# Shaping a nanobody against a rhodanese-like protein

A loop histidine stands out on the rhodanese-like domain-containing protein from Devosia sp., offering both its ring and its backbone to a nanobody. All structures and binding outcomes here come from computation, and none has been measured.

Target sequence: MTDLMLPLGEFVAHPDRYVLIDVRDESEFSEQHIAGAIHRPLSMLAAETLRIPDDKLPVAVCGKGGGRSAEAAARLRIAGLHGALWLERGTAGWYQARQGI

Starting nanobody: QVQLQESGGGLVQPGGSLRLSCAASGRTSRLYTMGWFRQAPGKGREFVASILPPVSATDYTDSVKGRFTISRDNAKNTMYLQMNNLKPEDTATYYCARARPNSPWTLAESYIHWGQGTQVTVSS

Predicted starting complex, target first:
Amino acid sequence: MTDLMLPLGEFVAHPDRYVLIDVRDESEFSEQHIAGAIHRPLSMLAAETLRIPDDKLPVAVCGKGGGRSAEAAARLRIAGLHGALWLERGTAGWYQARQGI
Amino acid sequence: QVQLQESGGGLVQPGGSLRLSCAASGRTSRLYTMGWFRQAPGKGREFVASILPPVSATDYTDSVKGRFTISRDNAKNTMYLQMNNLKPEDTATYYCARARPNSPWTLAESYIHWGQGTQVTVSS
Repeated sequence: MTDLMLPLGEFVAHPDRYVLIDVRDESEFSEQHIAGAIHRPLSMLAAETLRIPDDKLPVAVCGKGGGRSAEAAARLRIAGLHGALWLERGTAGWYQARQGI
Repeated sequence: QVQLQESGGGLVQPGGSLRLSCAASGRTSRLYTMGWFRQAPGKGREFVASILPPVSATDYTDSVKGRFTISRDNAKNTMYLQMNNLKPEDTATYYCARARPNSPWTLAESYIHWGQGTQVTVSS
């Protein structure tokens, strides 16, 4: 059974399929985040405040993947966004992939 | 327009195996959840199994866990259901179906495209 992790390569290749939700604290988000991500700190995460197009999947993002983002994805699924995933290697992984060309 | 076509049904003795296929034609998306449902005469459609792209997470109804395996070949736009150790209570018409992202995948209401069905009969 997969743990509902979105591979980083899939996101990089097809970003328009997904809506990123950065669940880190405001200071972390303000310092660096993936462009276009919606900011919703985990402590304030509420599925009803999100407007996810029905042809896209919500993807929770934290610093390194897993942790807060895996918890966020699980909460979103319980709240009715049944396809919610979390991003492999998080914000750090995304920036490292850009540097690796 | 998406069309789904099941194949692989048939008559088999208890304890036997069958592999069902669901070929998709038309414009398809790797984001949509695929599922198998079954319907015995006089009963409603029952959830059997689903597979959630892009991560290939799977789910099964309890009565088939350990006996049935759902899988997908995205390059061929084909989903499979391997059915082992078949029992008379598995006798039904089996349907494949496709649901929008984010929909509850165990509920038939979530599925918007359906195949025509393939008969599986398990009898001595």

Numbering runs sequentially along each chain, without an antibody scheme. In the binder's CDR3 loop, Pro104 and Trp105 rest against that histidine, target His82, while Asn102 hydrogen-bonds to the target backbone at Lys56, His82 and Gly83. Binder Arg100 forms a salt bridge with target Asp54, and binder Pro101 meets target Leu57. CDR1 and CDR2 add nonpolar contacts.

Each step changes the parent sequence, meaning the best design so far.

## Step 1: L31Q, P101D, N102E, W105T

What do polar replacements in CDR1 and CDR3 do?

Prediction: The variant ranks far lower and is dropped. It has no reliable pose, so its contacts are unknown. Plausibly, it loses nonpolar contact with target Leu57 and His82 while bringing acids near target Asp54.

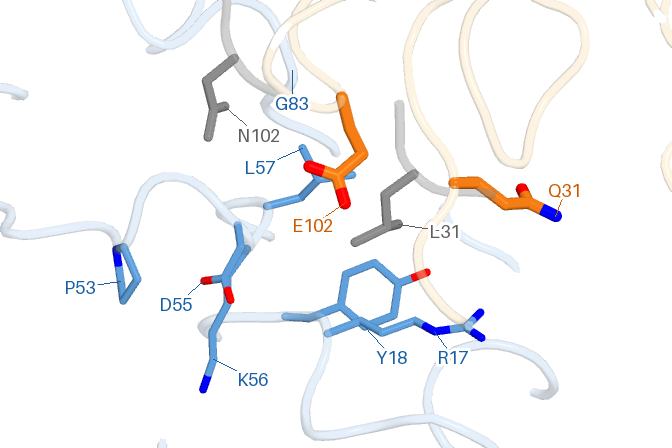
N102E and L31Q, overlaid on the parent's pose near target Tyr18, Lys56 and Gly83, with old side chains gray, new ones orange and target residues blue. The close-ups each come from a single predicted structure, whose polar contacts are dashed; the text follows the consensus of the predictions, so the two can differ.

## Step 2: N102L, S103I

How do two hydrophobic side chains fare in CDR3?

Prediction: Predicted affinity is lower, and the parent stays. The pose is uncertain, but leucine's side chain cannot make the hydrogen bonds that binder Asn102 offers target Lys56 and Gly83.

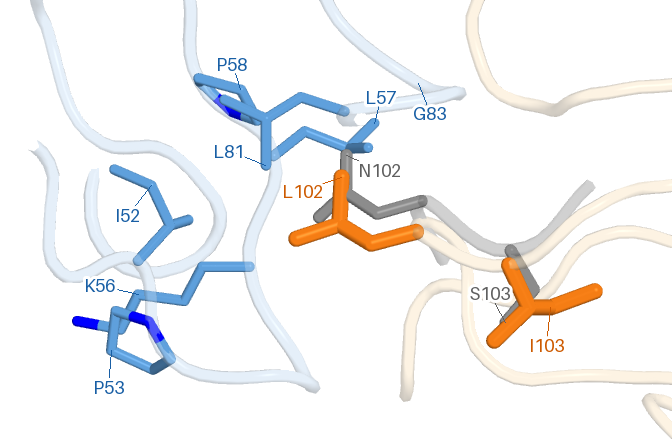
N102L and S103I near target Lys56, Leu81 and Gly83.

## Step 3: L31V, S103R

What about a shorter CDR1 side chain and a CDR3 arginine?

Prediction: The pair is expected to enhance affinity and is carried forward. Binder Val31 keeps leucine's contacts with target Arg17, Tyr18 and Leu57. Binder Arg103 grazes target His82, as serine does, and also Asp54. Charge attraction or a neater fit could explain the gain.

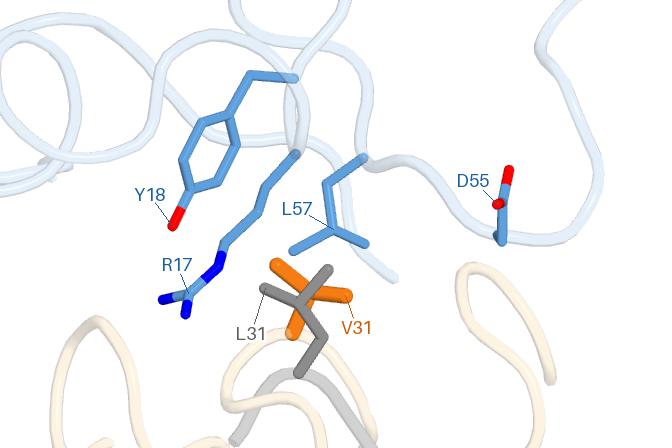
L31V beside target Arg17, Tyr18 and Leu57.

## Step 4: A57H, P104N

What follows from histidine in CDR2 and asparagine in CDR3?

Prediction: The ranking is essentially unchanged, so the parent stays. Where alanine only skims the surface, binder His57 hydrogen-bonds to target Asp3 and leans on Leu4. Binder Asn104 retains proline's contact with target His82. Extra contacts do not guarantee a gain.

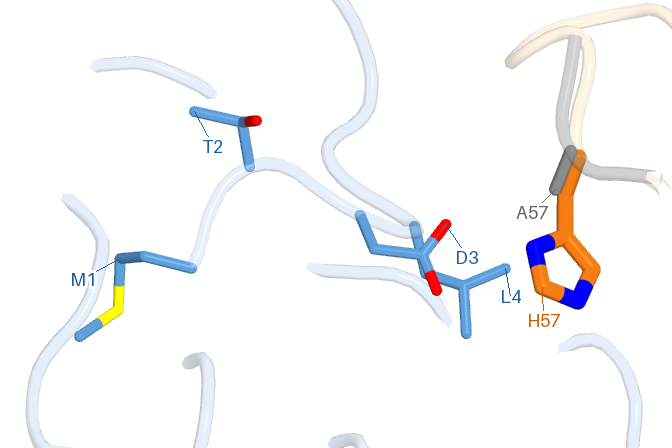
A57H beside target Asp3 and Leu4.

## Step 5: T58N, P101R

How does a CDR2 asparagine combine with a CDR3 arginine?

Prediction: The modelled interaction gets much weaker, and neither change is kept. No dependable pose emerges. Binder Thr58 hardly reaches the target, whereas Pro101 nestles against target Asp54, Asp55 and Leu57, making the lost proline the likelier cause.

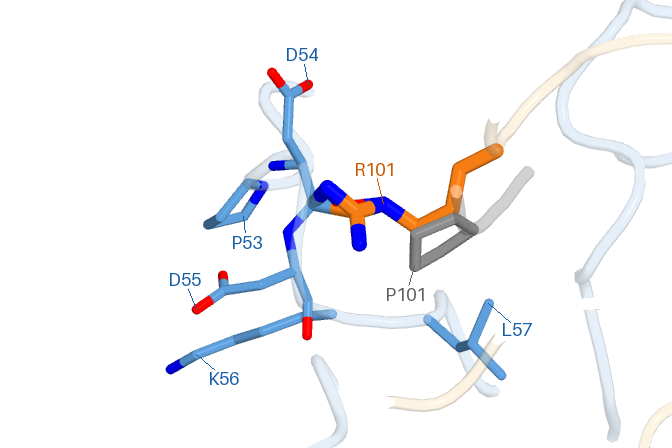
P101R near target Asp54, Asp55 and Leu57.

## Step 6: R100K, P101H, R103S, P104Y

What if CDR3 is rewritten on both sides of Asn102?

Prediction: This design ranks far below the parent and is discarded. Its placement is unresolved. Replacing both prolines may loosen the loop that lies against target Leu57 and His82.

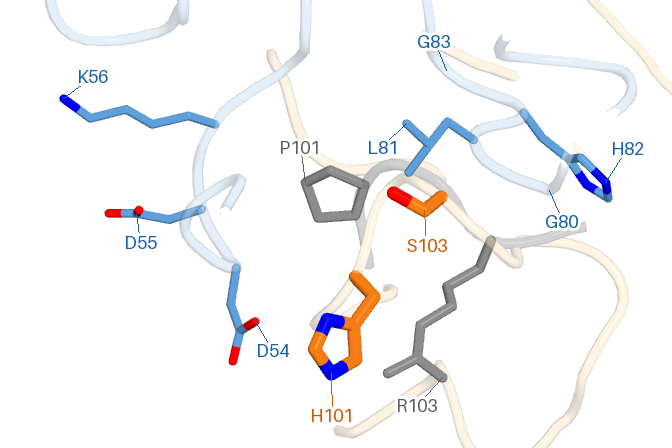
R103S and P101H near target Asp54, Asp55 and His82.

## Step 7: Y32H, N102S

What do smaller polar residues do in CDR1 and CDR3?

Prediction: They are expected to reduce affinity, so the parent stands. Binder position 32 remains peripheral. Binder Ser102 still meets target Leu81 but loses asparagine's hydrogen bonds, perhaps because it is too short.

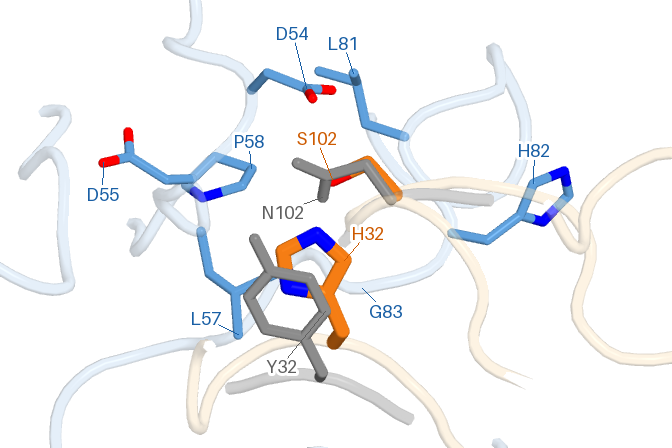
N102S and Y32H near target Asp55, Leu81 and Gly83.

## Step 8: R30P, A57H, P104N, T106K

What happens when step 4's pair returns with a CDR1 proline and a CDR3 lysine?

Prediction: Predicted affinity is higher, making this the parent sequence. Binder Pro30 rests against target Arg17, replacing an arginine that puts like charges together. Binder His57 and Asn104 repeat their earlier contacts, and Lys106 makes no lasting one. Since the pair alone is neutral, relief of repulsion is a reasonable explanation, even though binder Pro101 loses target Leu57.

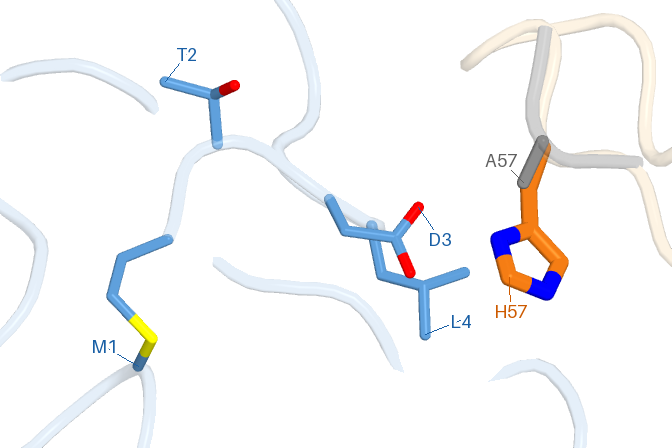
A57H alongside target Asp3 and Leu4.

## Step 9: P30S, Y32R, P101Y, N104P

How does the site respond to relocating prolines and tyrosine across CDR1 and CDR3?

Prediction: The design ranks much lower and is set aside. Binder Ser30 gains a hydrogen bond to target Arg17, and binder Tyr101 spreads onto target Lys56, Leu57 and Pro58. However, binder Asn102 loses target Pro58 and its backbone bond to His82, suggesting that tyrosine displaces its neighbour.

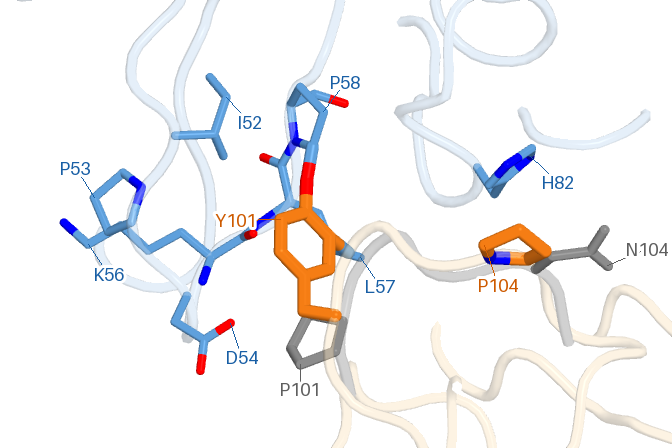
P101Y and N104P near target Lys56, Pro58 and His82.

## Step 10: P54V, A108V

What do valines bring to CDR2 and CDR3?

Prediction: The modelled interaction gets stronger, and both are kept. Binder Val54 trades proline's glancing contacts for a firmer one with target Glu10, while binder Val108 has no steady partner. Binder Arg103 gains a salt bridge to target Asp54, and binder Pro101 regains target Leu57, though binder Val55 loses target Leu6. The benefit may come from the interface resettling.

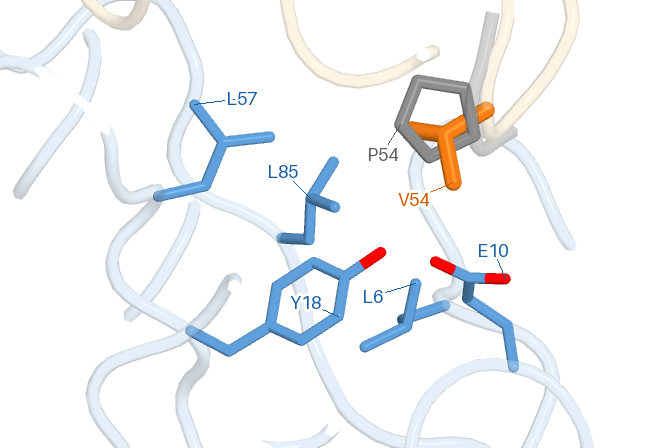
P54V near target Leu6, Glu10 and Tyr18.

## Step 11: P30L, V31L, H57R, N102L

How about leucines in CDR1 and CDR3, with arginine in CDR2?

Prediction: Predicted affinity is far lower, and the parent remains. Binder Leu30 lets go of target Arg17. Binder Arg57 loses the bond to target Asp3 and approaches the like-charged Arg77. Binder Leu102 reaches target Ile52 but gives up asparagine's hydrogen bonds. These costs may add up.

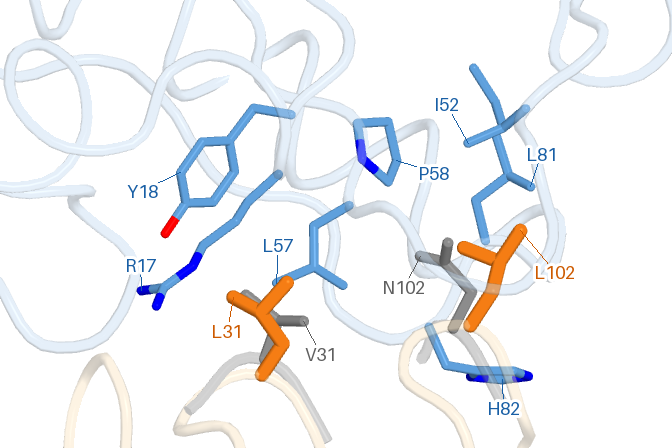
N102L and V31L near target Tyr18, Ile52 and Leu81.

## Step 12: P53W, P101G

What if a CDR2 proline becomes tryptophan and a CDR3 proline becomes glycine?

Prediction: The pair ranks far lower and is dropped. Neither residue at binder position 53 holds a contact. Binder Gly101 leaves target Asp54, Asp55 and Leu57 for a backbone bond to Gly83, which binder Asn102 no longer engages. Glycine's flexibility may let the loop shift.

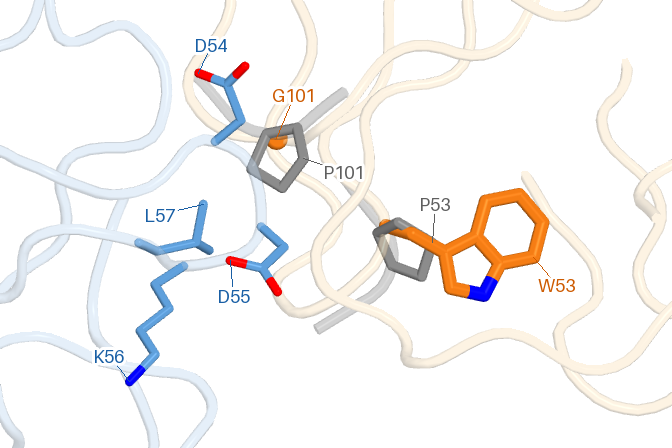
P101G and P53W, with target Asp54, Asp55 and Leu57.

## Step 13: Y32F, V55I, N102D, N104S

How do modest swaps across all three loops add up?

Prediction: The modelled interaction weakens, so none is retained. Binder Phe32 and Ile55 add contact with target Asp55 and Leu6, respectively. Binder Asp102 loses the bonds to target Lys56 and Gly83, probably because its carboxylate cannot donate hydrogen bonds. Binder Arg103 also loses its salt bridge.

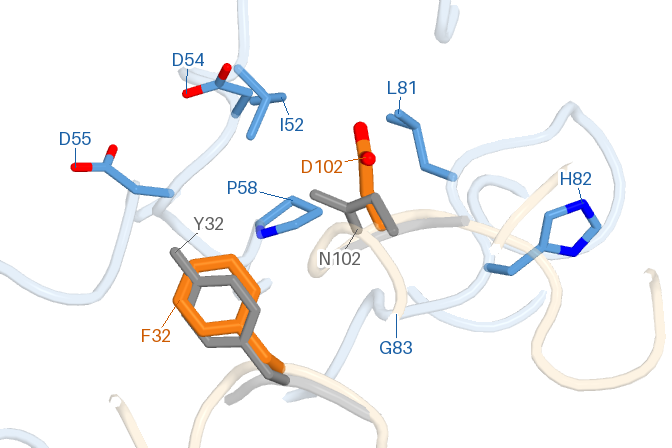
N102D and Y32F near target Asp55, His82 and Gly83.

## Step 14: N102L, R103I

What does a leucine-isoleucine pair do in the current CDR3?

Prediction: It is expected to reduce affinity and is left behind. Binder Leu102 keeps the backbone bond to target His82 and adds Ile52, but loses the bonds to Lys56 and Gly83. Binder Ile103 cannot form the salt bridge to target Asp54. Nonpolar contact apparently fails to compensate.

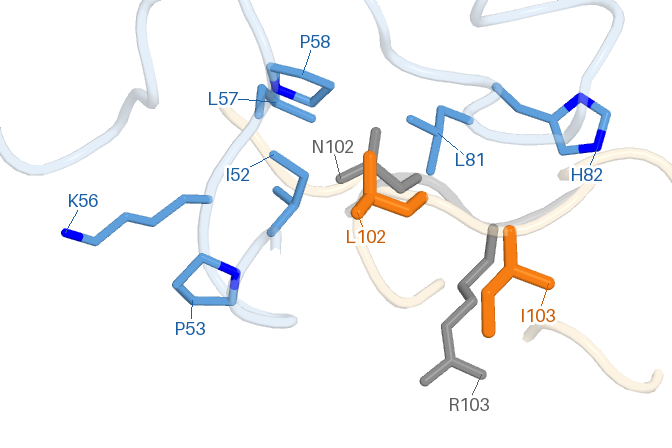
N102L and R103I near target Ile52, Pro58 and His82.

## Step 15: S29H, R100T

What happens with changes at the interface's edge in CDR1 and CDR3?

Prediction: The variant ranks lower, leaving the parent in place. Binder positions 29 and 100 still only brush target Arg17 and Asp54, respectively. The cost may be indirect, since binder Arg103 loses its salt bridge.

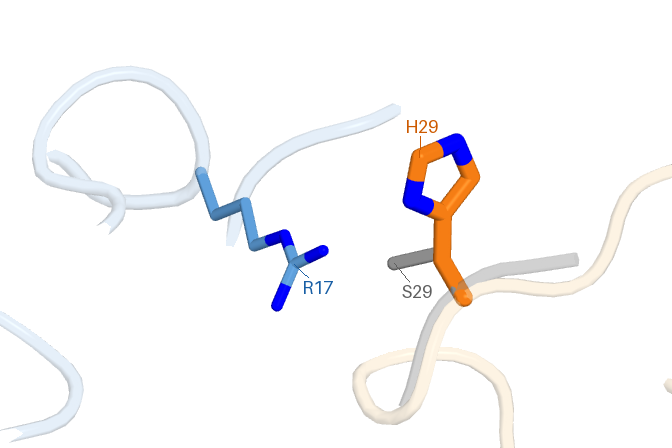
S29H beside target Arg17.

## Step 16: S29G, L52R

How do a CDR1 glycine and a CDR2 arginine fare?

Prediction: Expected affinity falls sharply, and both are discarded. Binder position 52 moves from skimming target Leu57 and Leu85 to skimming Arg77 and His82, where positive charge may fit poorly. Binder Val54 loses target Glu10, and the binder's Arg103 salt bridge breaks.

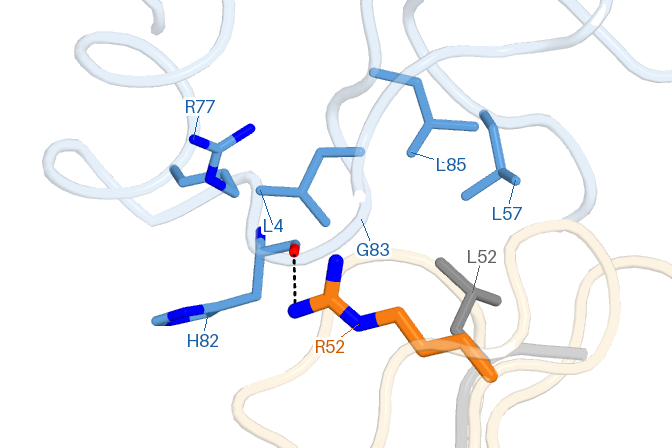
L52R near target Arg77, His82 and Leu85.

## Step 17: V31I, Y32I, P101L, N102Y

What about isoleucines in CDR1 and bulkier residues in CDR3?

Prediction: The modelled interaction gets far weaker, and the parent holds. Binder Leu101 adds contact with target Lys56. Binder Tyr102 bonds to the backbone of target Ile52 instead of Lys56, His82 and Gly83, which seems a poor exchange, although the other changes may contribute.

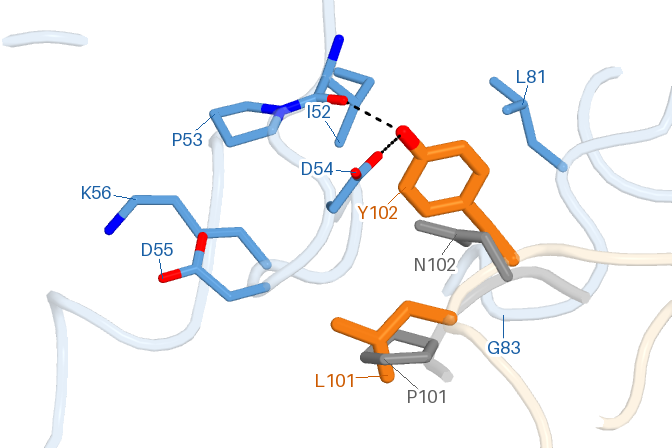
N102Y and P101L near target Ile52, Lys56 and Leu81.

## The resulting design

The best design comes from step 10 and ranks far higher than the start, with a confidently predicted interface. It carries R30P, L31V, P54V, A57H, S103R, P104N, T106K and A108V.

Final sequence: QVQLQESGGGLVQPGGSLRLSCAASGRTSPVYTMGWFRQAPGKGREFVASILPVVSHTDYTDSVKGRFTISRDNAKNTMYLQMNNLKPEDTATYYCARARPNRNWKLVESYIHWGQGTQVTVSS

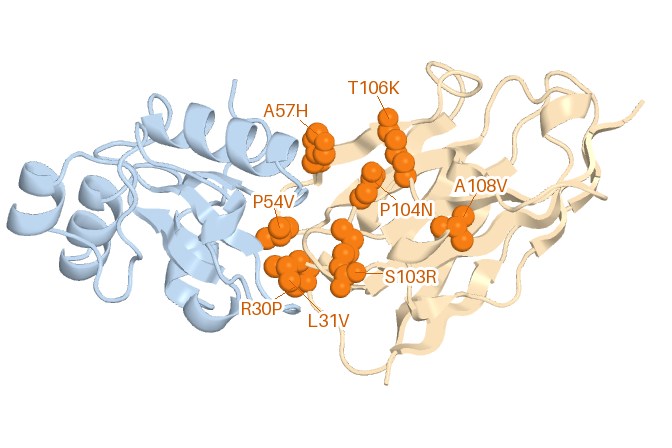
The final complex, with the target pale blue, the binder pale orange and changed side chains as orange spheres.

## What this target wants

The predictions favor a CDR3 built around a compact, rigid Pro101 and an Asn102 whose amide bonds to the target backbone. Every variant replacing either ranks lower, although each also carries other changes. Alongside them, binder Arg103 supplies a positive partner for target Asp54, while binder Asn104 and the aromatic Trp105 lie against target His82.

Elsewhere, the models favor small nonpolar residues at binder positions 30 and 31 against target Arg17, and valines at binder positions 54 and 55 against target Glu10, Leu4 and Leu85. Binder His57 offers target Asp3 a hydrogen bond, though its own benefit is unproven.

The predictions argue against positive charge near target Arg17 or Arg77, against bulk, charge or flexibility at binder position 101, and against trading the hydrogen bonds of binder Asn102 for more hydrophobic contact.